Reading the interface of a minibinder against a DUF2267 protein

The starting design is an 89-residue minibinder that lays two helices, and the loop joining them, against a DUF2267 domain-containing protein. Every structure and outcome here is a computed prediction, and none has been tested by experiment.

Target sequence: MAEQVMSAFESSLDKTNVILKEIESAYGWPKEQRNQSYAALRTVLHLLRDRLPVSESAEFAQQLPVLLRGIYFDGWQPENVPIKLNRDDFLYEVRQGFPYDVEGGPQRVVQVVLDTLRRHVTQGEWQDVKSSMPRDLGAMIP

Starting binder sequence: DDDEEELELLKFVAKNIKSLLKRLKYLKDLKNWPKAFKAVKEFYDEVLELFKEYKKENPDEDNDDIEDIDDIFDDLEKDIKEIRKIEEE

Modelled complex:
């Protein structure tokens, strides 16, 4: 199969780019707005990472492409997780990391990114992520 | 110029692993520390393999970014050896 003959590095780049393109497609953003899809992905990944306990965050990260795993772990403070944020504080933090005015505001950004991530990890791992979340945040997790 | 972008990404990821290992070294009482270390160690192994593959595909490339990444991996190897000594005790 074509992907299996690609180098591991090229495969990791391709998988990361697929995730970014899926976010862009959900919004209809052109390729020139890659900074926006990257900001959306980084912001939501970091907030998800910080809501998870250390063991679950580590297990979830293993399913990310290696290059995206680097983004995921950038700035991680395992001694301070899980950080308890209610829904409104979570969405406020999204707006701080994603300072673009887009359709649906920060709630849609979270929904689009999480739905994209769901398609790129196993169903079992995604269920573990969902079960690690408090109920008020769980409603935003597809 | 995909090769330069690939090398910058490798450098970024290697620096993140270095930061993670330094934090984990000081957090040995962390709940589920062995799982966190295993995840970071696997991450290290995967990135090291990517870097070796990059060098294999670019054997004549010798620049400051290659040297920087080599230095980072030398430091990482040292950190991992220190952590393994802690695990053995």
């Amino acid at each position: 199969m074509a992907e299996q003959v690609m180098s591991a590095f090229e495969s990791s780049l391709d998988k990361t780019n697929v995730i970014l393109k899926e976010i862009e497609s959900a919004y209809g953003w052109p390729k020139e707005q890659r900074n926006q899809s990257y900001a959306a992905l980084r912001t939501v990944l970091h907030l998800l990472r910080d809501r998870l306990p250390v063991s679950e965050s580590a297990e979830f990260a293993q399913q990310l492409p290696v290059l995206l795993r680097g983004i995921y772990f950038d700035g991680w403070q395992p001694e301070n997780v899980p950080i308890k944020l209610n829904r409104d504080d979570f969405l406020y933090e999204v707006r701080q990391g994603f300072p673009y005015d887009v359709e649906g505001g920060p709630q849609r950004v979270v929904q689009v990114v999480l739905d994209t991530l769901r398609r790129h990890v196993t169903q079992g791992e995604w269920q573990d992520v969902k079960s690690s979340m408090p109920r008020d945040l769980g409603a935003m997790i597809p | 110029d995909d090769d330069e972008e690939e090398l910058e990404l490798l450098k970024f990821v290697a620096k993140n692993i270095k930061s993670l290992l330094k934090r984990l070294k000081y957090l040995k009482d962390l709940k589920n520390w062995p799982k966190a270390f295993k995840a970071v160690k696997e991450f290290y192994d995967e990135v090291l393999e990517l870097f070796k593959e990059y060098k294999k595909e670019n054997p004549d490339e010798d620049n400051d970014d290659i040297e920087d990444i080599d230095d980072i991996f030398d430091d990482l190897e040292k950190d991992i050896k220190e952590i393994r000594k802690i695990e053995e005790e």

The binder's first helix runs from the target's Phe9 and Leu67, past Gly70, Phe73 and Trp76, to a target loop where binder Arg23 forms a salt bridge with Glu79. The second helix runs back alongside it. There, binder Phe43 rests on the target's Val66, Arg69, Gly70 and Phe73, while binder Lys35 and Glu46 pair with the target's Glu59 and Arg69, respectively.

Each candidate carries substitutions in the binder and is compared with the baseline, the best design up to that point.

What happens when Leu27Ile in the first helix is combined with Leu50Glu in the second?

Result: The candidate ranks about level with the baseline. Ile27 lies against the target's Pro78 and Glu79, as leucine does. Glu50 keeps target Phe9 but gives up Ala8 and Val66, while binder Val13 picks up Phe9. A charge beside this nonpolar patch appears tolerable, at least in this pairing. Neither substitution is kept.

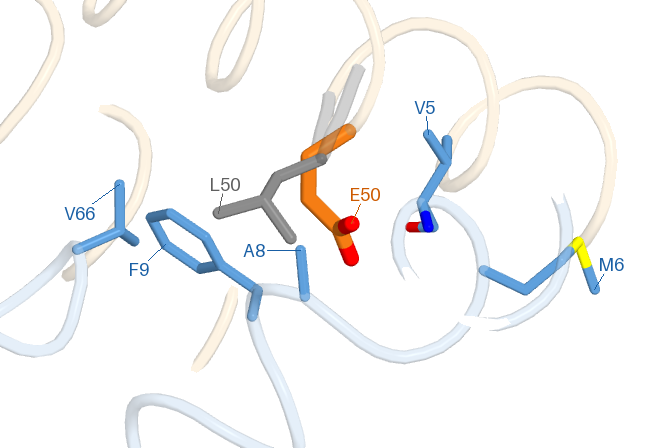
Leu50Glu near target Ala8, Phe9 and Val66, with the old side chain in gray, the new one in orange and target residues in blue. These views use one predicted model apiece and draw its polar contacts as dashes; the text counts only contacts that most of the models share.

How does Glu46Ser, which puts a small polar side chain in the second helix, compare?

Result: Predicted affinity is essentially unchanged. The salt bridge to target Arg69 disappears, and the serine touches target Val66 instead. That charge pair seems dispensable here, but with no gain the baseline stays.

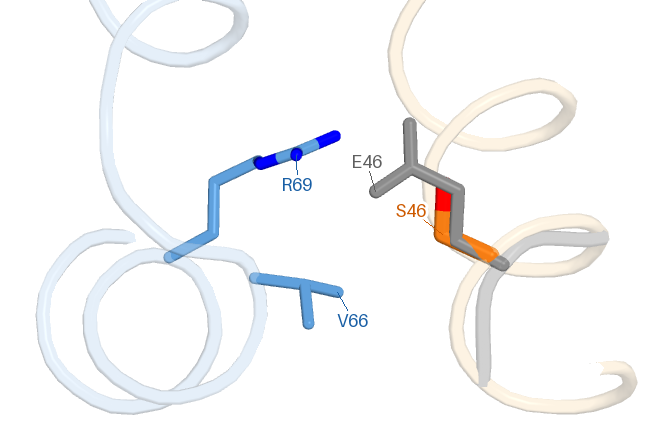
Glu46Ser with target Val66 and Arg69.

What follows from shortening two side chains of the first helix with Leu10Ala and Arg23Ala?

Result: The pair is disfavored by the calculation. In the baseline, Leu10 touches target Phe9, and Arg23 lies along target Gln77 and pairs with Glu79. Alanine has little reach and no charge, but the candidate cannot be placed reliably, so its contacts are unknown. The blame cannot be divided between the substitutions, and both are dropped.

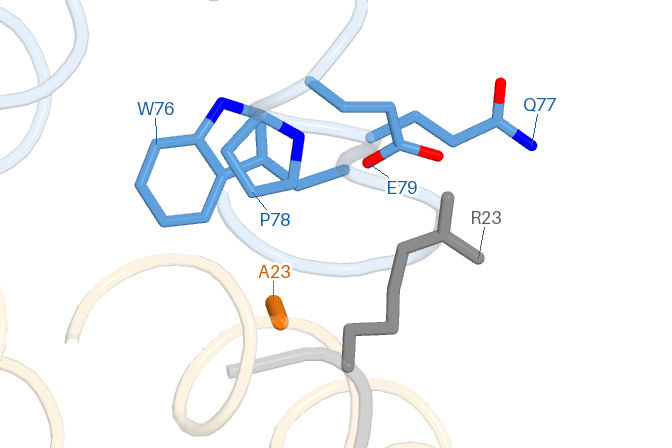
Arg23Ala beside target Trp76, Gln77, Pro78 and Glu79.

What does Val13Met, also in the first helix, do?

Result: Predicted affinity rises. Valine only grazes the target's Val66, Leu67 and Gly70, whereas methionine settles against Val66 and Leu67. Its longer, flexible, nonpolar side chain probably fills space that valine leaves open. This candidate becomes the baseline.

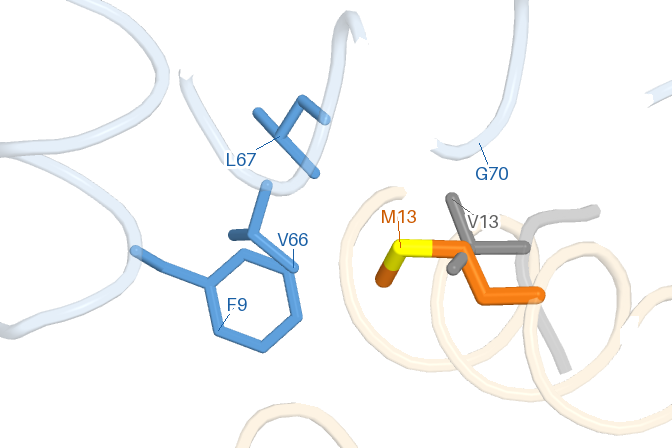
Val13Met among target Phe9, Val66, Leu67 and Gly70.

How does the connecting loop respond to Leu30Tyr?

Result: The calculation has no clear preference. Leu30 touches target Val54 in the current baseline, while tyrosine lies against target Pro78 and Glu79 and hydrogen-bonds to the Pro78 backbone. Elsewhere, binder Ala36 reaches Pro78, but binder Lys35 loses its salt bridge to target Glu59. The gains and losses may cancel, and leucine stays.

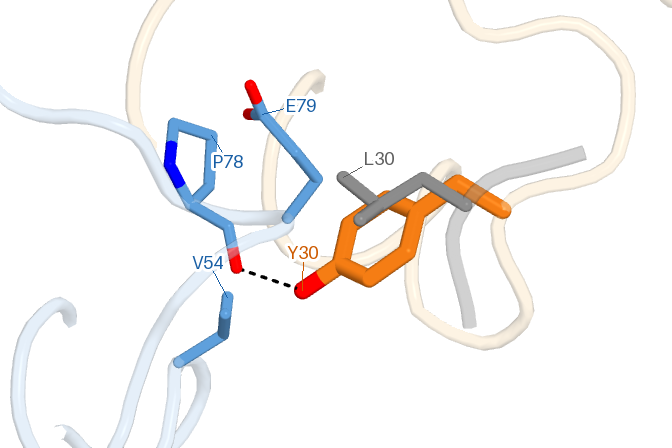
Leu30Tyr with target Val54, Pro78 and Glu79, the old binder superimposed on the new pose.

What comes of Glu46Gln, which keeps the side chain's size but removes its charge?

Result: The candidate ranks lower and is set aside. The salt bridge with target Arg69 becomes a hydrogen bond. It is tempting to blame the missing charge, yet serine also lacks it and held level on the earlier baseline. The contacts do not explain the difference.

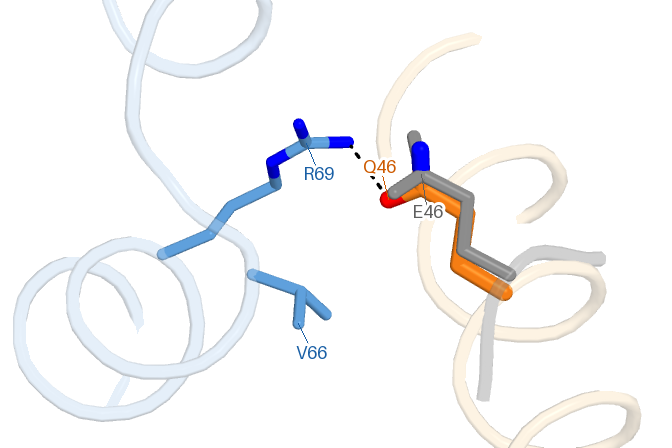
Glu46Gln with target Val66 and Arg69.

Near the start of the first helix, what is the effect of Glu6Ala?

Result: The ranking hardly moves. Alanine touches target Phe9 just as glutamate does, suggesting that the acidic tip contributes little. Binder Glu53 and Glu57 gain contacts with the target's Val5 and Ala2, respectively, with no net benefit. The baseline keeps Glu6.

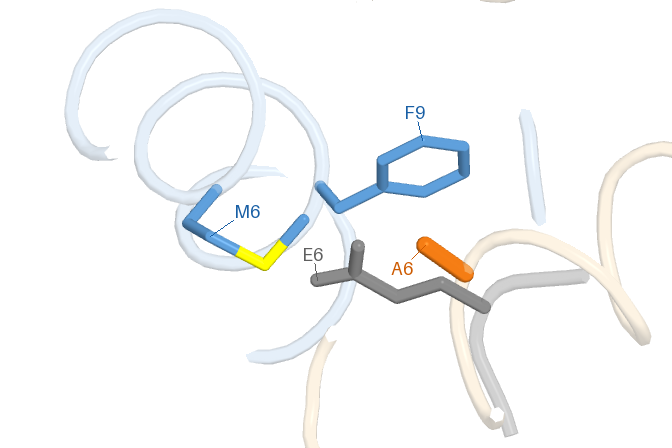
Glu6Ala near target Met6 and Phe9.

How does the same exchange play out in the second helix, as Glu42Ala?

Result: Predicted affinity holds steady. Glu42 hydrogen-bonds to target Gln62, whereas alanine only brushes Gln62 and Arg69. Such a bond may be worth little because water can satisfy both partners. The substitution is not adopted.

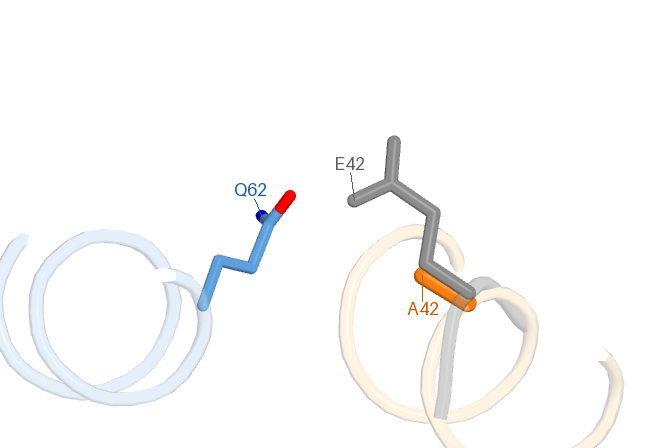
Glu42Ala opposite target Gln62.

What does moving a side-chain branch with Leu20Ile, in the first helix, change?

Result: The two designs rank about equally. Both isomers rest against the target's Phe73 and Trp76, and a nonpolar side chain of either shape seems to suit these rings. Binder Lys35 loses its contacts with target Ser55 and Glu59 at no evident net cost. Leu20 remains.

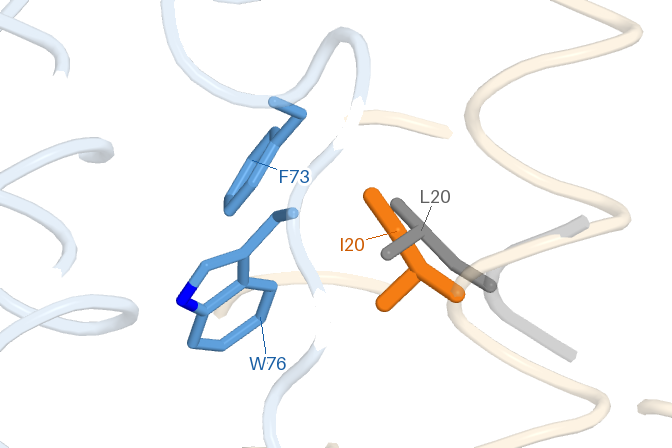
Leu20Ile against target Phe73 and Trp76.

One helical turn further on, how does Arg23Tyr fare?

Result: Predicted affinity falls sharply, and the candidate is discarded. Tyrosine lies against the target's Gln77, Pro78 and Glu79, but cannot form arginine's salt bridge with Glu79. The ring's packing appears to be a poor replacement for a long, positively charged side chain.

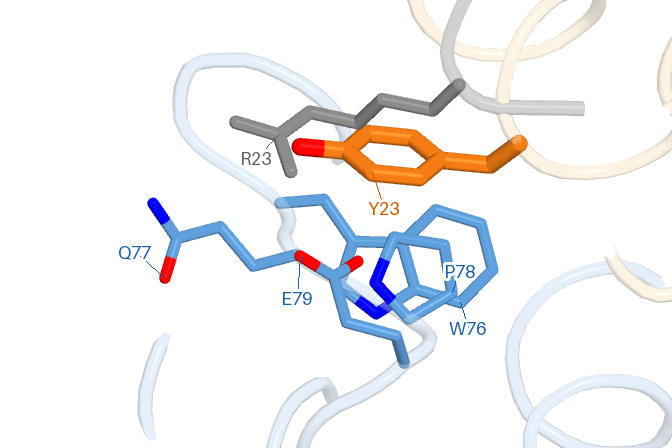
Arg23Tyr along the target loop from Trp76 to Glu79.

And what about a small polar residue at that position, Arg23Thr?

Result: This candidate ranks lower, though the drop is smaller than with tyrosine. Threonine touches only target Pro78, losing both the Gln77 contact and the Glu79 salt bridge. Every replacement tried here removes the positive charge and appears in a disfavored candidate, which suggests the charge pair matters. Arg23 stays.

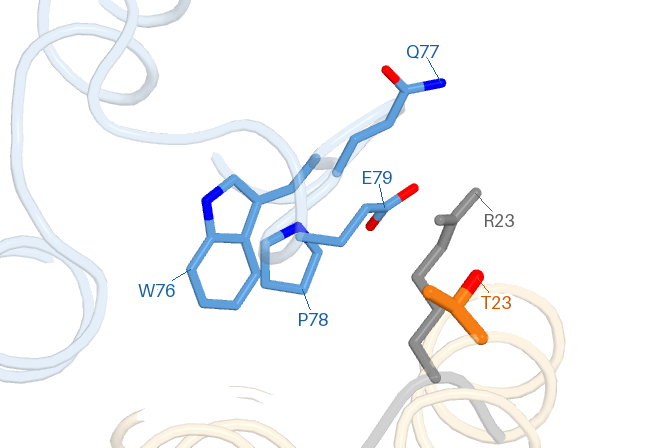
Arg23Thr beside target Gln77, Pro78 and Glu79.

What happens when Leu20Arg adds a positive charge to the first helix?

Result: The calculation disfavors it, so leucine is retained. Arginine touches the target's Gly75 and Trp76 and hydrogen-bonds to the Trp76 backbone, but leaves Phe73. Binder Leu30 also loses target Val54. Since leucine and isoleucine both cover the two rings and rank alike, nonpolar contact with Phe73 is probably worth more than the new bond.

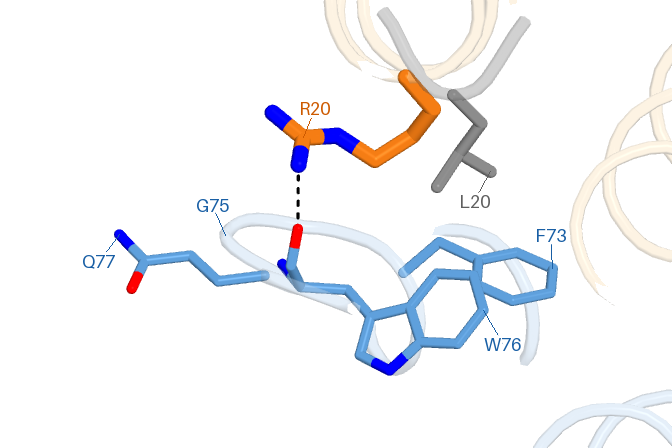
Leu20Arg with target Phe73, Gly75, Trp76 and Gln77.

How do Glu6Phe in the first helix and Phe43Gly in the second behave together?

Result: The candidate ranks far lower and is not kept. No trustworthy binding arrangement emerges, so the new contacts cannot be read. In the baseline, Glu6 touches target Phe9, and Phe43 covers target Val66, Arg69, Gly70 and Phe73. Glycine removes that ring and tends to destabilize helices, making it a plausible cause, but the effect of Glu6Phe cannot be separated out.

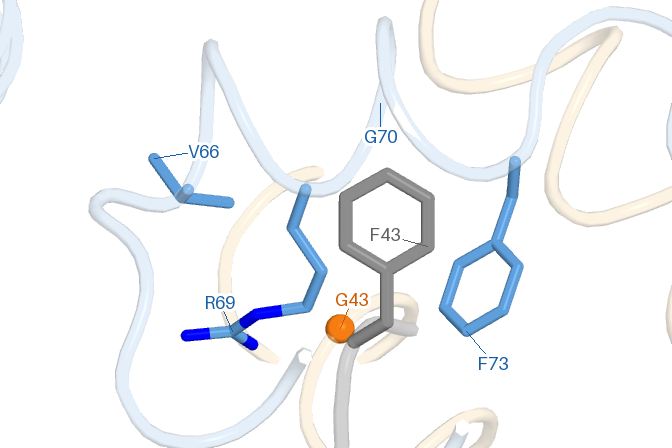
Phe43Gly opposite target Val66, Arg69, Gly70 and Phe73.

What is the outcome of Asn16Val in the first helix with Leu30His in the loop?

Result: The pair is favored by the calculation and becomes the baseline. Valine gives up asparagine's hydrogen bond to the target's Gly70 backbone, keeps Asp74 and adds nonpolar contact with Phe73. Histidine leaves target Val54 and hydrogen-bonds to the Glu79 backbone. Nearby, binder Asn32 shifts from target Ser55 to Val54 and bonds to the Pro78 backbone, while binder Lys35 loses its salt bridge. Neither substitution is tested alone, so the credit belongs to the pair.

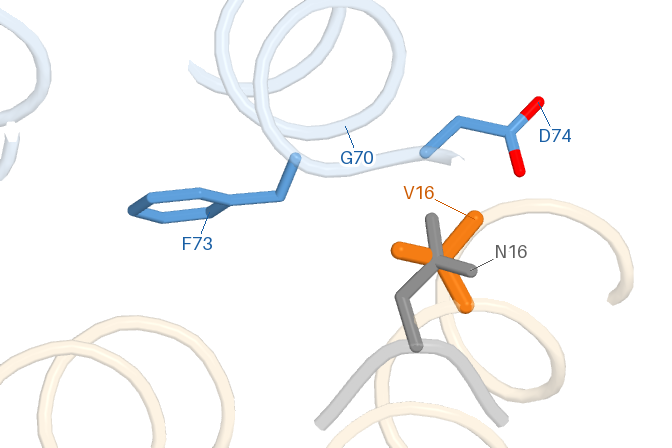
Asn16Val with target Gly70, Phe73 and Asp74.

What does a larger ring in the second helix, Phe43Trp, bring?

Result: Predicted affinity stays about where it is. Tryptophan covers the same target residues as phenylalanine and adds a hydrogen bond to the Val66 backbone. Binder Lys35 regains its salt bridge, but His30 loses its hold on target Glu79. The site seems to accept either aromatic residue, and Phe43 is retained.

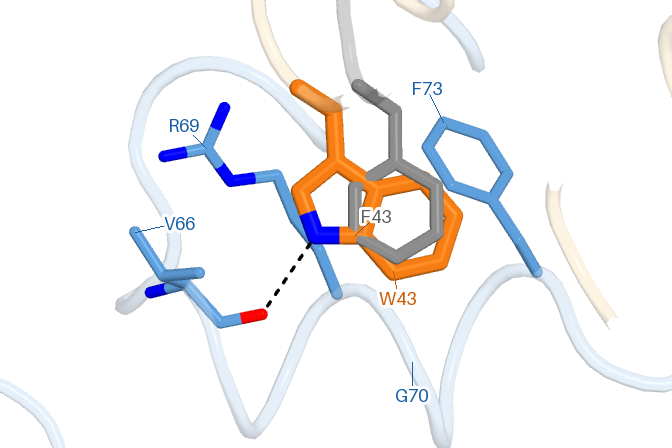
Phe43Trp against target Val66, Arg69, Gly70 and Phe73.

Early in the second helix, how does Lys35Arg compare?

Result: It is neither favored nor disfavored. Lysine touches target Ser55 in this baseline, while arginine also hydrogen-bonds to it and forms salt bridges with target Glu56 and Glu59. Meanwhile, binder His30 and Asn32 lose their bonds to the target loop's backbone. That trade, or the modest value of charge pairs near water, could explain the tie. Lys35 stays.

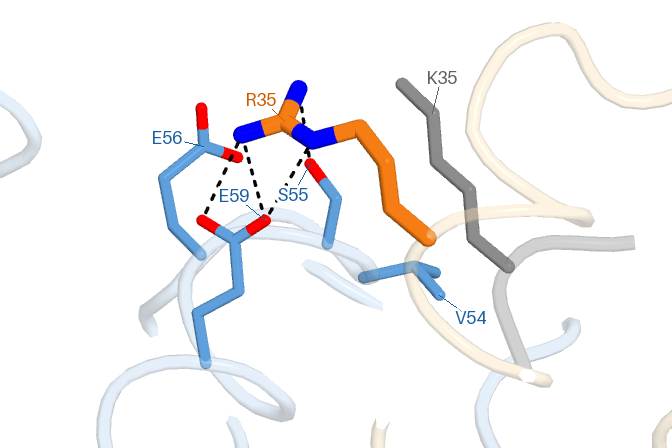
Lys35Arg with target Ser55, Glu56 and Glu59.

What happens when Asn32Gly removes the side chain at the start of the second helix?

Result: The candidate ranks higher and becomes the baseline. Asparagine touches target Val54 and hydrogen-bonds to the Pro78 backbone, whereas glycine only skims Val54 and Ser55. Binder Arg23 gains a hydrogen bond to the target's Trp76 backbone, Leu27 reaches target Pro78, and His30 moves from target Glu79 to Val54. The extra room or backbone freedom may let this end of the binder settle differently.

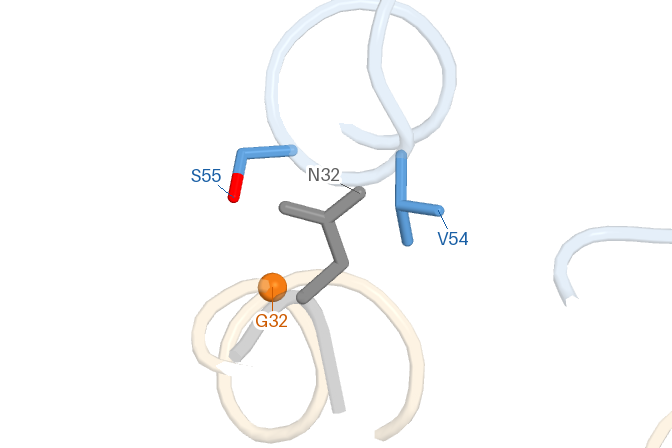
Asn32Gly near target Val54 and Ser55, the old binder superimposed on the new pose.

The best design overall carries Val13Met, Asn16Val, Leu30His and Asn32Gly. It ranks far higher than the starting design, and its interface is predicted with confidence.

Final binder sequence: DDDEEELELLKFMAKVIKSLLKRLKYLKDHKGWPKAFKAVKEFYDEVLELFKEYKKENPDEDNDDIEDIDDIFDDLEKDIKEIRKIEEE

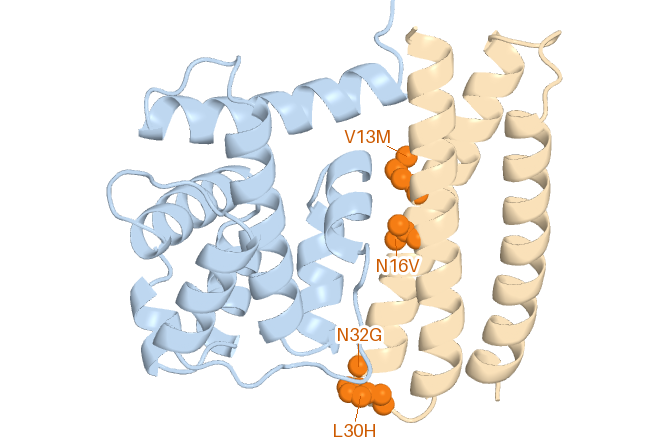
The whole final complex, with the target in pale blue, the binder in pale orange and side chains that differ from the start as orange spheres.

For this target, the predictions favor nonpolar coverage of the surface running from Phe9 through Val66 and Leu67 to Phe73 and Trp76. On the binder, that means a long nonpolar side chain such as methionine at position 13, leucine or isoleucine at 20, and an aromatic ring at 43, where phenylalanine and tryptophan do equally well. Valine at 16 and histidine at 30 are supported only as a pair. Near the target's loop, the predictions favor arginine at binder position 23, facing target Glu79, and glycine at 32.

Other polar contacts appear less decisive. Binder positions 6 and 42 each accept alanine, position 46 accepts serine, and the added salt bridges of Arg35 bring no net predicted gain. The calculation advises against replacing Arg23 with the uncharged residues tried, putting arginine at 20 or glutamine at 46, and stripping away the ring at 43, although that last warning rests on a double substitution.